Side-chain replacements in a nanobody designed against a PadR regulator

The target was a PadR family transcriptional regulator from unclassified Nocardioides.

Target sequence, possibly a single domain: MERVSTSLLKVGTALLASPHSVHWGYELSRSTGVRAGTMYPILGRMLDSGWLHDGWEEPGSNGGRPPRRYYRLTEVGIAELTSLLAARSVPRSNGVKSARPQVGRA

Starting nanobody, numbered sequentially along the chain: QVQLVESGGGLAKPGGSLRLSCVATGTLASINGMGWYRQAPGKDRELVAEILSTGFTNYADSVKGRFTISRDDAKNAVYLQMSDLKSEDTAVYYCNIADFLSTGSGYRIYNYWGQGTRVTVSS

The predicted pose of the binder on its target:
């Protein structure tokens, strides 16, 4: 993984907020404000680094729409992103950005 | 066997309200998302609202501010509160639950669908 961009940090933070969940590209883009044209290359690099698994919805179960691609963190991805975010935030992680809205949870 | 049982449809007047309910029976592995889709005569099925296990919600533009989706994971249930109903909301509404399954070397998302509940909005 090359040097860390702001967009990579945003996507990584969103993934780590729900580290065992299935994520969708459109969900991540809307939750982070990272445009699709920037976000999908980031997800591709995470896949290439073994930080994500991907998969598809079961064909024929989608009510007529095409299957969608999903993403999920691997254990390696959780460890690497956690370390990356800690190194980026030398004084303390997340402290300066605590007022920023986060993806909601039910 | 997973079955989705929808209820709450019916006839409403413009400006009225309905609340759709959907409850899954059977064994689900790991629910990822829940949602409501609708299909009007002669049209394709379209997303109305969805709510993911992360808490992310997504609404069709045509229903934003009028409809609210919610879920109750303890009951495997998803709800759609429909307010300020309009004639263009007339459709069959289908519940959808996406289950996340571990398979062999990978994972799959399988979508379950209800039979549909009719909503008719007319004066």
């Amino acid at each position: 993984m090359e040097r860390v961009s702001t967009s990579l940090l945003k996507v990584g933070t969103a993934l780590l907020a729900s580290p065992h969940s299935v994520h969708w590209g459109y969900e991540l883009s809307r939750s982070t404000g990272v445009r699709a044209g920037t976000m999908y290359p980031i997800l591709g690099r995470m896949l290439d680094s073994g930080w994500l698994h991907d998969g598809w919805e079961e064909p024929g179960s989608n009510g007529g729409r095409p299957p969608r691609r999903y993403y999920r963190l691997t254990e390696v991805g959780i460890a690497e992103l956690t370390s990356l975010l800690a190194a980026r935030s030398v004084p303390r992680s997340n402290g300066v950005k605590s007022a920023r809205p986060q993806v909601g949870r039910a | 066997q997973v079955q989705l049982v929808e209820s709450g449809g019916g006839l409403a007047k413009p400006g009225g309200s309905l609340r759709l309910s959907c409850v899954a029976t059977g064994t689900l592995a790991s629910i990822n998302g829940m949602g409501w889709y609708r299909q009007a005569p002669g049209k394709d099925r379209e997303l109305v609202a969805e709510i993911l296990s992360t808490g992310f919600t997504n609404y069709a533009d045509s229903v934003k501010g009028r409809f609210t989706i919610s879920r109750d994971d303890a009951k495997n249930a998803v709800y759609l509160q429909m307010s300020d109903l309009k004639s263009e909301d007339t459709a069959v509404y289908y519940c959808n639950i996406a289950d996340f399954l571990s398979t062999g070397s990978g994972y799959r998302i399988y979508n379950y669908w209800g039979q549909g509940t009719r909503v008719t909005v007319s004066s």

All structures and changes in binding were computational predictions, not laboratory measurements.

The first variant, Arg108→Ser in CDR3, was expected to enhance affinity. Arginine had formed a salt bridge with the target's Glu58, whereas serine hydrogen-bonded to that side chain and to the target backbone at Trp56 and Glu58. A short hydroxyl side chain apparently made up for the lost charge, and this variant became the running best.

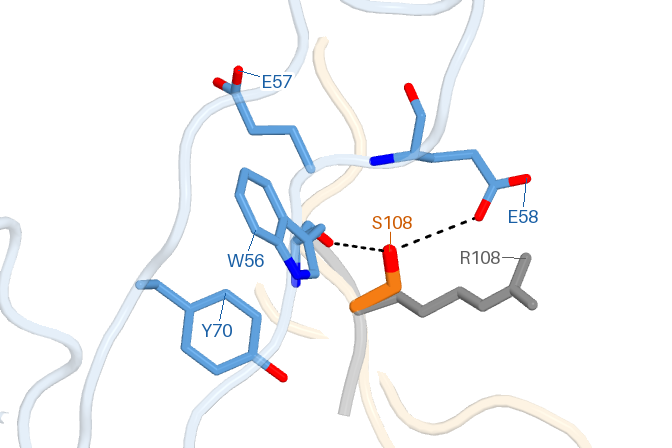
Arg108→Ser near target Trp56, Glu57 and Glu58, with the old side chain gray, the new one orange and target residues blue. Here and below, any dashes link polar atoms that lie close in one sampled model; the text goes by what most predictions agree on, which may be fewer bonds.

Ile109→Trp + Tyr110→Gln + Asn111→Ser, all in CDR3, was far less likely to bind, by the model, which could not place it reliably. Ile109 had nestled among the target's Val22, Trp24, Glu57 and Tyr70, while Tyr110 and Asn111 met the loop around its Ser61. Tryptophan may have been too bulky, although no replacement was tested separately.

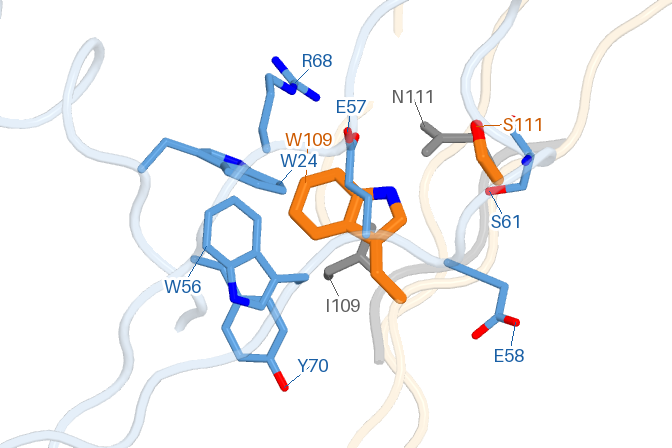
Ile109→Trp and Asn111→Ser, overlaid on the earlier pose, near target Trp24, Glu57 and Tyr70.

Asn58→Tyr + Tyr107→Trp + Ser108→Tyr was expected to reduce affinity sharply. In CDR2, Tyr58 rested against the target's Arg30 without the former hydrogen bond. Trp107 lost the backbone bond to target Tyr70, and Tyr108 lay against target Glu58 without serine's bonds. These losses probably outweighed a new salt bridge between binder Glu50 and target Arg68.

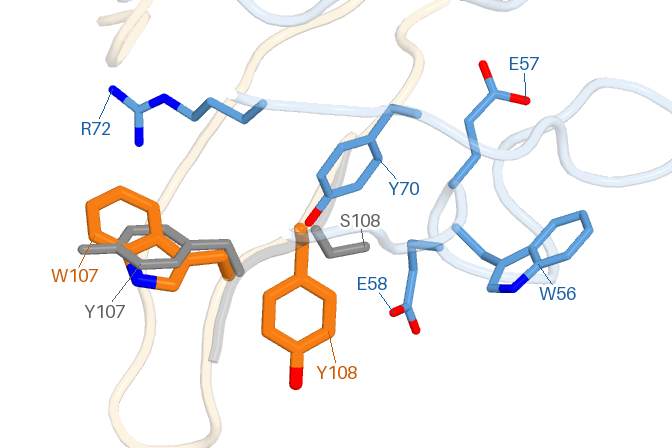
Ser108→Tyr and Tyr107→Trp near target Glu58, Tyr70 and Arg72.

With Asn32→Met + Glu50→Phe + Thr54→Tyr, binding became much less likely, by the model, and no dependable pose emerged. Asn32 in CDR1 had hydrogen-bonded to the target's Val22 and Trp24, and Glu50 and Thr54 in CDR2 to its Tyr26 and Glu27. Larger, more hydrophobic side chains may have crowded this surface while giving up those bonds.

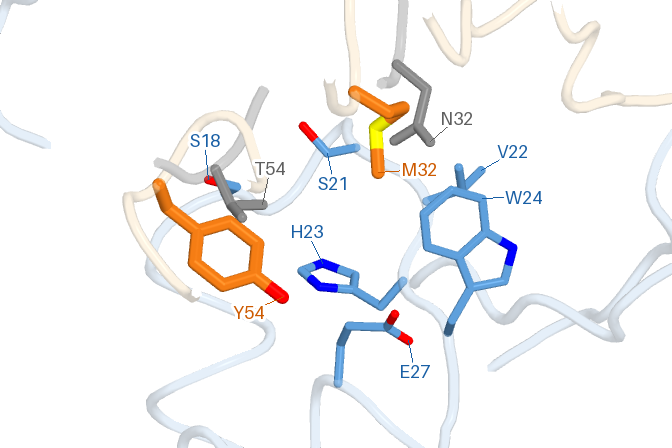
Thr54→Tyr and Asn32→Met near target Ser18, Val22, Trp24 and Glu27.

Asn111→Tyr was expected to reduce affinity greatly. Tyrosine kept a hydrogen bond to the target's Glu57 and reached its Arg65, but the backbone bond to target Ser61 disappeared, as did the bond from binder Ser108 to the target's Glu58 backbone. The ring may have unsettled CDR3 in this sequence context.

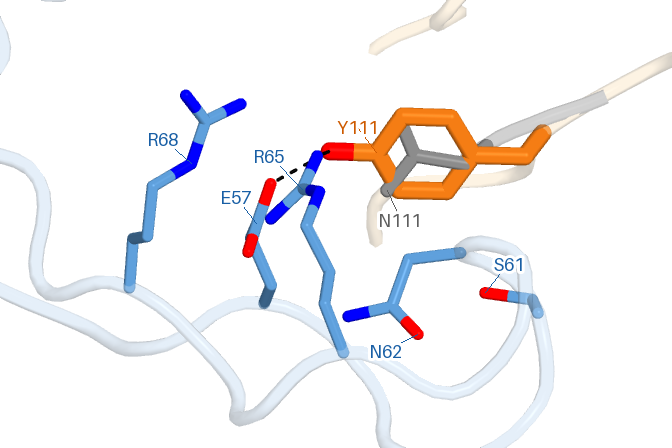
Asn111→Tyr near target Glu57, Ser61 and Arg65.

The model rated Leu52→Pro + Phe100→Tyr + Tyr110→Arg far less likely to bind and gave it no reliable position. Leu52 in CDR2 had covered the target's Trp24 and Glu27, and Phe100 in CDR3 its Val22, Tyr70 and Arg72. Proline could have distorted CDR2, but its effect was inseparable from the others.

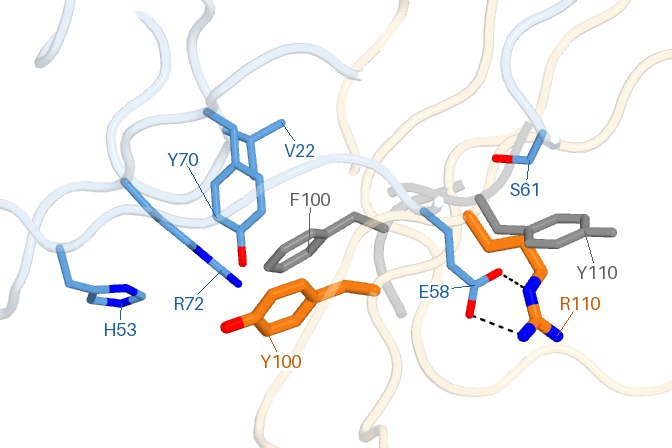
Phe100→Tyr and Tyr110→Arg near target Val22, Glu58 and Tyr70.

Asn32→Ser + Ser108→Met + Asn111→Tyr was expected to enhance affinity and became the running best. Ser32 lay against the target's Trp24 and Met108 against its Glu58, both without the earlier hydrogen bonds. Tyr111 bonded to target Glu57, Arg65 and Arg68 and this time retained the backbone bond to Ser61. Since tyrosine alone had fared poorly, one or both accompanying replacements presumably helped accommodate it.

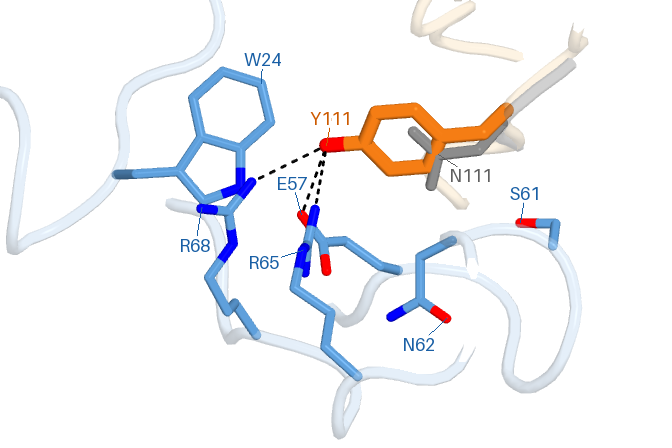
Asn111→Tyr near target Glu57, Ser61, Arg65 and Arg68.

A large drop in affinity was expected for Thr54→Asn + Tyr107→Pro + Tyr111→Val, which could not be docked with confidence. Thr54 had touched the target's Ser18. Proline could have reshaped the backbone that bonded to target Tyr70, and valine could not reproduce the side-chain hydrogen bonds of Tyr111.

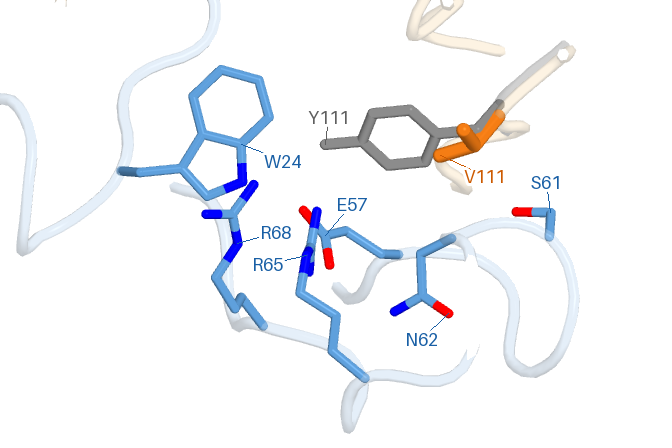
Tyr111→Val, overlaid on the earlier pose, near target Glu57, Arg65 and Arg68.

Asn58→Gln was expected to leave affinity essentially unchanged and was not carried forward. Both amides hydrogen-bonded to the target's Arg30, suggesting that the extra length mattered little.

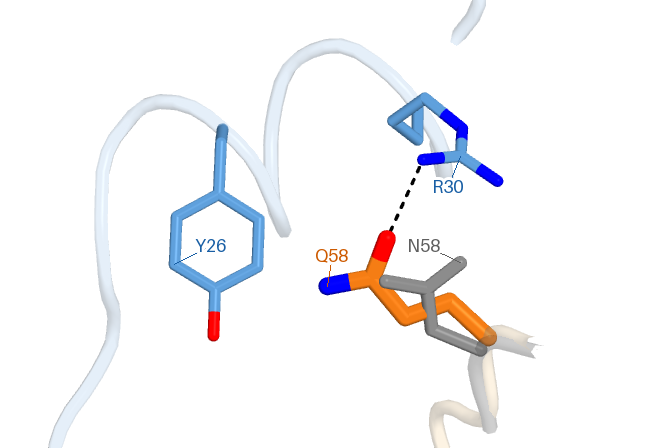
Asn58→Gln near target Tyr26 and Arg30.

Leu52→Val + Phe56→Tyr + Ile109→Asn was much less likely to bind, by the model, and its placement was uncertain. Phe56 in CDR2 had lain across the target's Tyr26, Glu27 and Arg30. Shortening binder residue 52 and making residue 109 polar plausibly weakened the nonpolar contact around target Trp24.

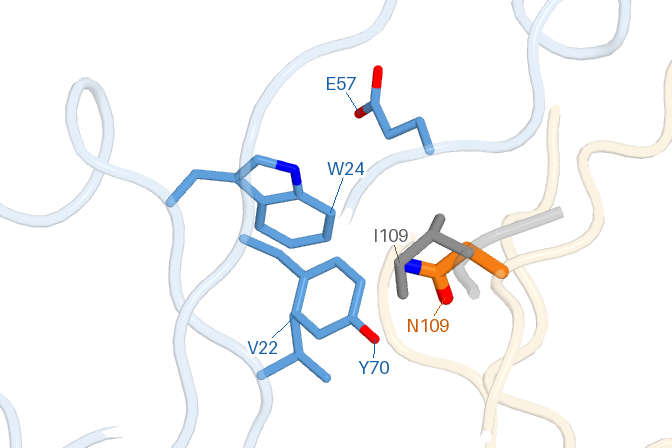
Ile109→Asn, overlaid on the earlier pose, near target Val22, Trp24 and Tyr70.

For Ser53→Asp in CDR2, the model expected reduced affinity. Serine had only grazed the target's Ser21. Aspartate hydrogen-bonded to it, but binder Ser32 lost contact with target Trp24. The new bond perhaps did not repay that loss or the cost of stripping water from a carboxylate.

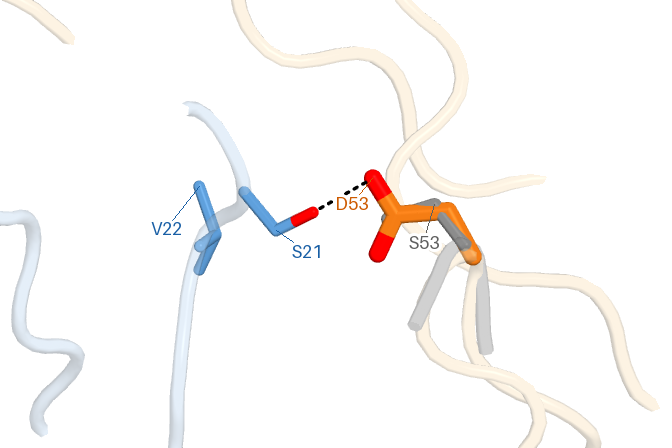
Ser53→Asp near target Ser21 and Val22.

Phe100→Val was expected to reduce affinity substantially. Valine still met the target's Val22 but no longer reached Tyr70 or Arg72. Binder Tyr107 moved into contact with that arginine, while Ser32 left target Trp24. This single replacement suggested that a large ring was needed to span the patch.

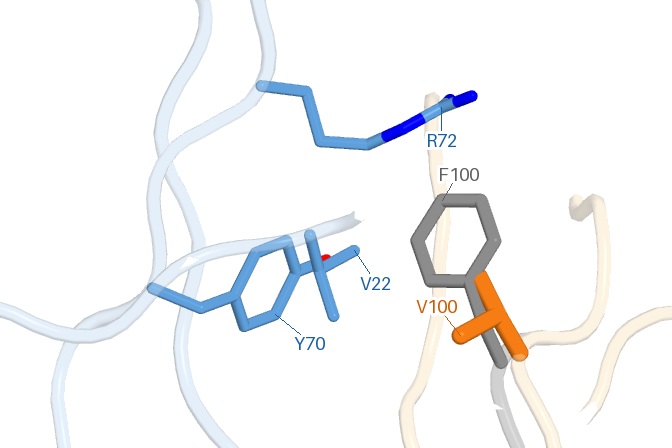
Phe100→Val near target Val22, Tyr70 and Arg72.

Ser32→Gln + Glu50→Met + Phe56→Lys left the nanobody far less likely to bind, by the model, with no trustworthy pose. Methionine lacked the carboxylate that had bonded to the target's Tyr26, and lysine put a positive charge where an aromatic ring had met its Arg30. Either could have contributed, as could the longer residue 32.

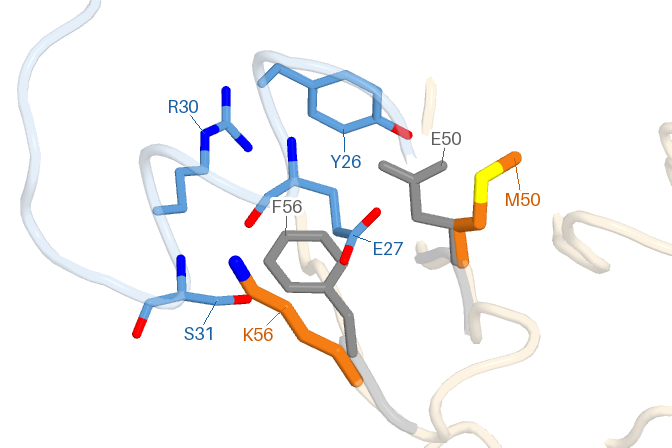
Phe56→Lys and Glu50→Met, overlaid on the earlier pose, near target Tyr26, Glu27 and Arg30.

Affinity was expected to fall steeply with Leu52→Ile + Thr54→Pro + Phe56→Tyr, and the model settled on no convincing complex. The original CDR2 residues had covered the target's Ser18, Trp24, Tyr26, Glu27 and Arg30. Isoleucine and tyrosine were conservative replacements, so proline's backbone restriction was a plausible but untested cause.

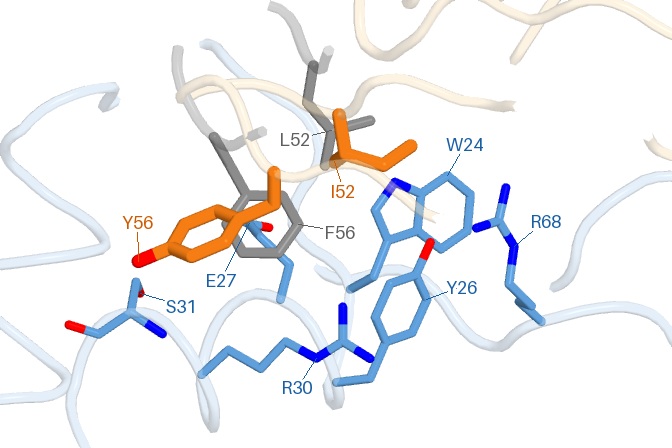
Phe56→Tyr and Leu52→Ile near target Trp24, Tyr26, Glu27 and Arg30.

Leu52→Phe + Asn58→Asp + Tyr110→Phe was far less likely to bind, by the model. Phe52 added contact with the target's Tyr26, but Asp58 did not engage target Arg30, and Phe110 no longer held against target Glu58 and Ser61. CDR1 gained hydrogen bonds while binder Thr54 and Tyr107 lost their contacts, suggesting that the nanobody had shifted.

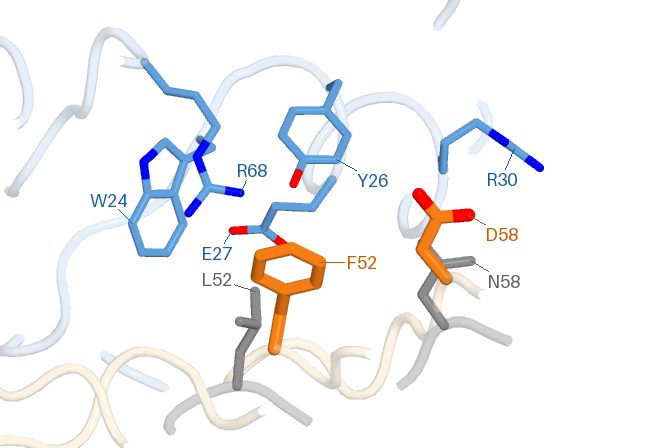
Leu52→Phe and Asn58→Asp near target Trp24, Tyr26 and Arg30.

Thr57→Leu + Asn58→Asp + Tyr110→Arg was expected to enhance affinity and became the running best. Here Asp58 formed a salt bridge with the target's Arg30, and Arg110 another with its Glu58, although binder Tyr111 lost its bond to target Arg65. Residue 57 in CDR2 made no lasting target contact before or after. Complementary charges were a likely explanation, but both charged replacements had also appeared in poorer variants, and neither was tested alone.

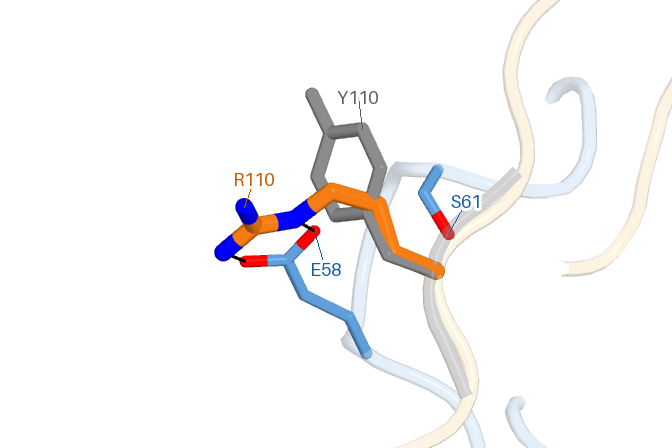
Tyr110→Arg near target Glu58 and Ser61.

Arg110→His was about as likely to bind as the running best, by the model, and was not adopted. A hydrogen bond to the target's Glu58 took the place of the salt bridge, implying that a polar partner sufficed.

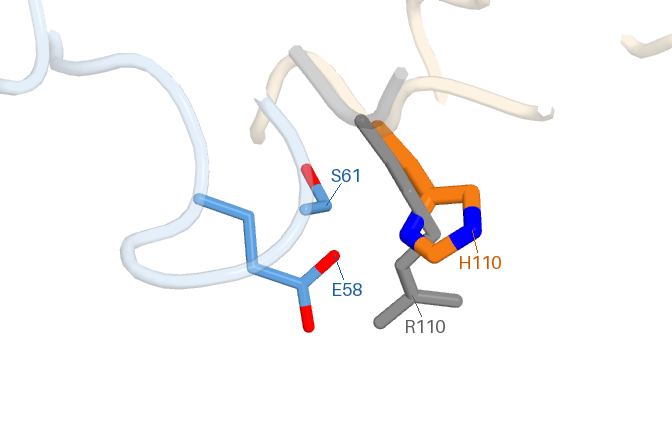
Arg110→His near target Glu58 and Ser61.

Leu52→Gly + Phe56→Tyr + Tyr111→Arg was expected to reduce affinity severely and yielded no credible pose. Glycine removed the side chain that had covered the target's Trp24, and arginine may have been repelled by target Arg68, to which Tyr111 had bonded. The part played by Tyr56 remained unresolved.

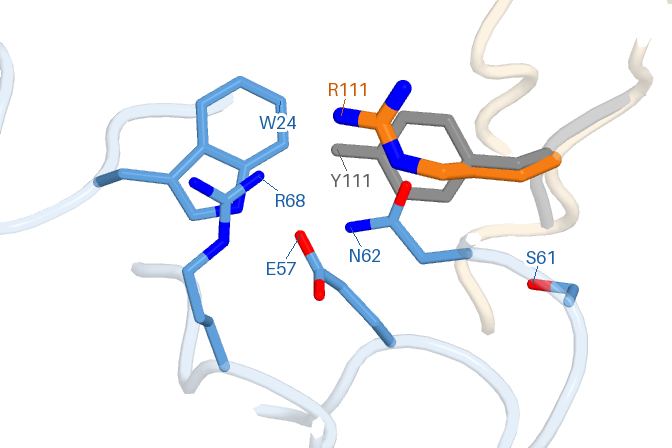
Tyr111→Arg, overlaid on the earlier pose, near target Glu57, Ser61 and Arg68.

The best design overall carried Asn32→Ser + Thr57→Leu + Asn58→Asp + Arg108→Met + Tyr110→Arg + Asn111→Tyr. It had a confidently predicted interface and was far more likely to bind than the starting nanobody, by the model.

Final sequence: QVQLVESGGGLAKPGGSLRLSCVATGTLASISGMGWYRQAPGKDRELVAEILSTGFLDYADSVKGRFTISRDDAKNAVYLQMSDLKSEDTAVYYCNIADFLSTGSGYMIRYYWGQGTRVTVSS

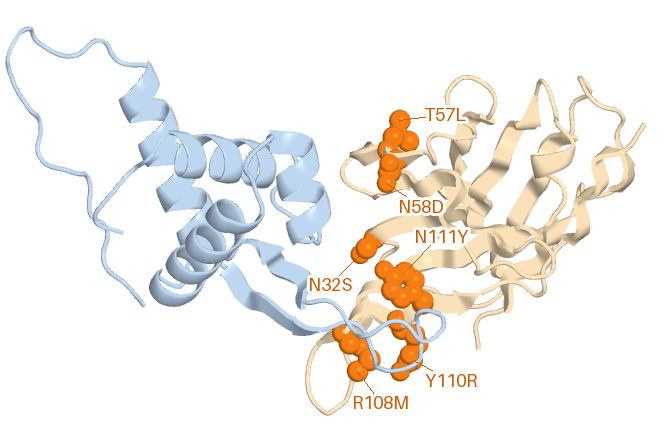
The final complex, with the target pale blue, the binder pale orange and side chains differing from the start as orange spheres.

The predictions favored a hydrophobic center, with binder Leu52 and Ile109 against the target's Trp24, Phe56 across its Tyr26, Glu27 and Arg30, and Phe100 spanning its Val22, Tyr70 and Arg72. Only Phe100 was probed by a single replacement, so support for the others was indirect. Around this center they favored polar partners: binder Glu50 for target Tyr26, aspartate or an amide at binder position 58 for target Arg30, and arginine or histidine at position 110 for target Glu58. Binder Tyr111 suited the target's Glu57 and Arg68, but was favored only alongside Ser32 and Met108.

The better designs also kept the backbone hydrogen bonds from binder residues 107, 109 and 111 to target Tyr70, Glu58 and Ser61. The predictions argued against valine at binder position 100, aspartate at 53 and, less specifically, combinations that put proline into the contact loops or altered the hydrophobic center.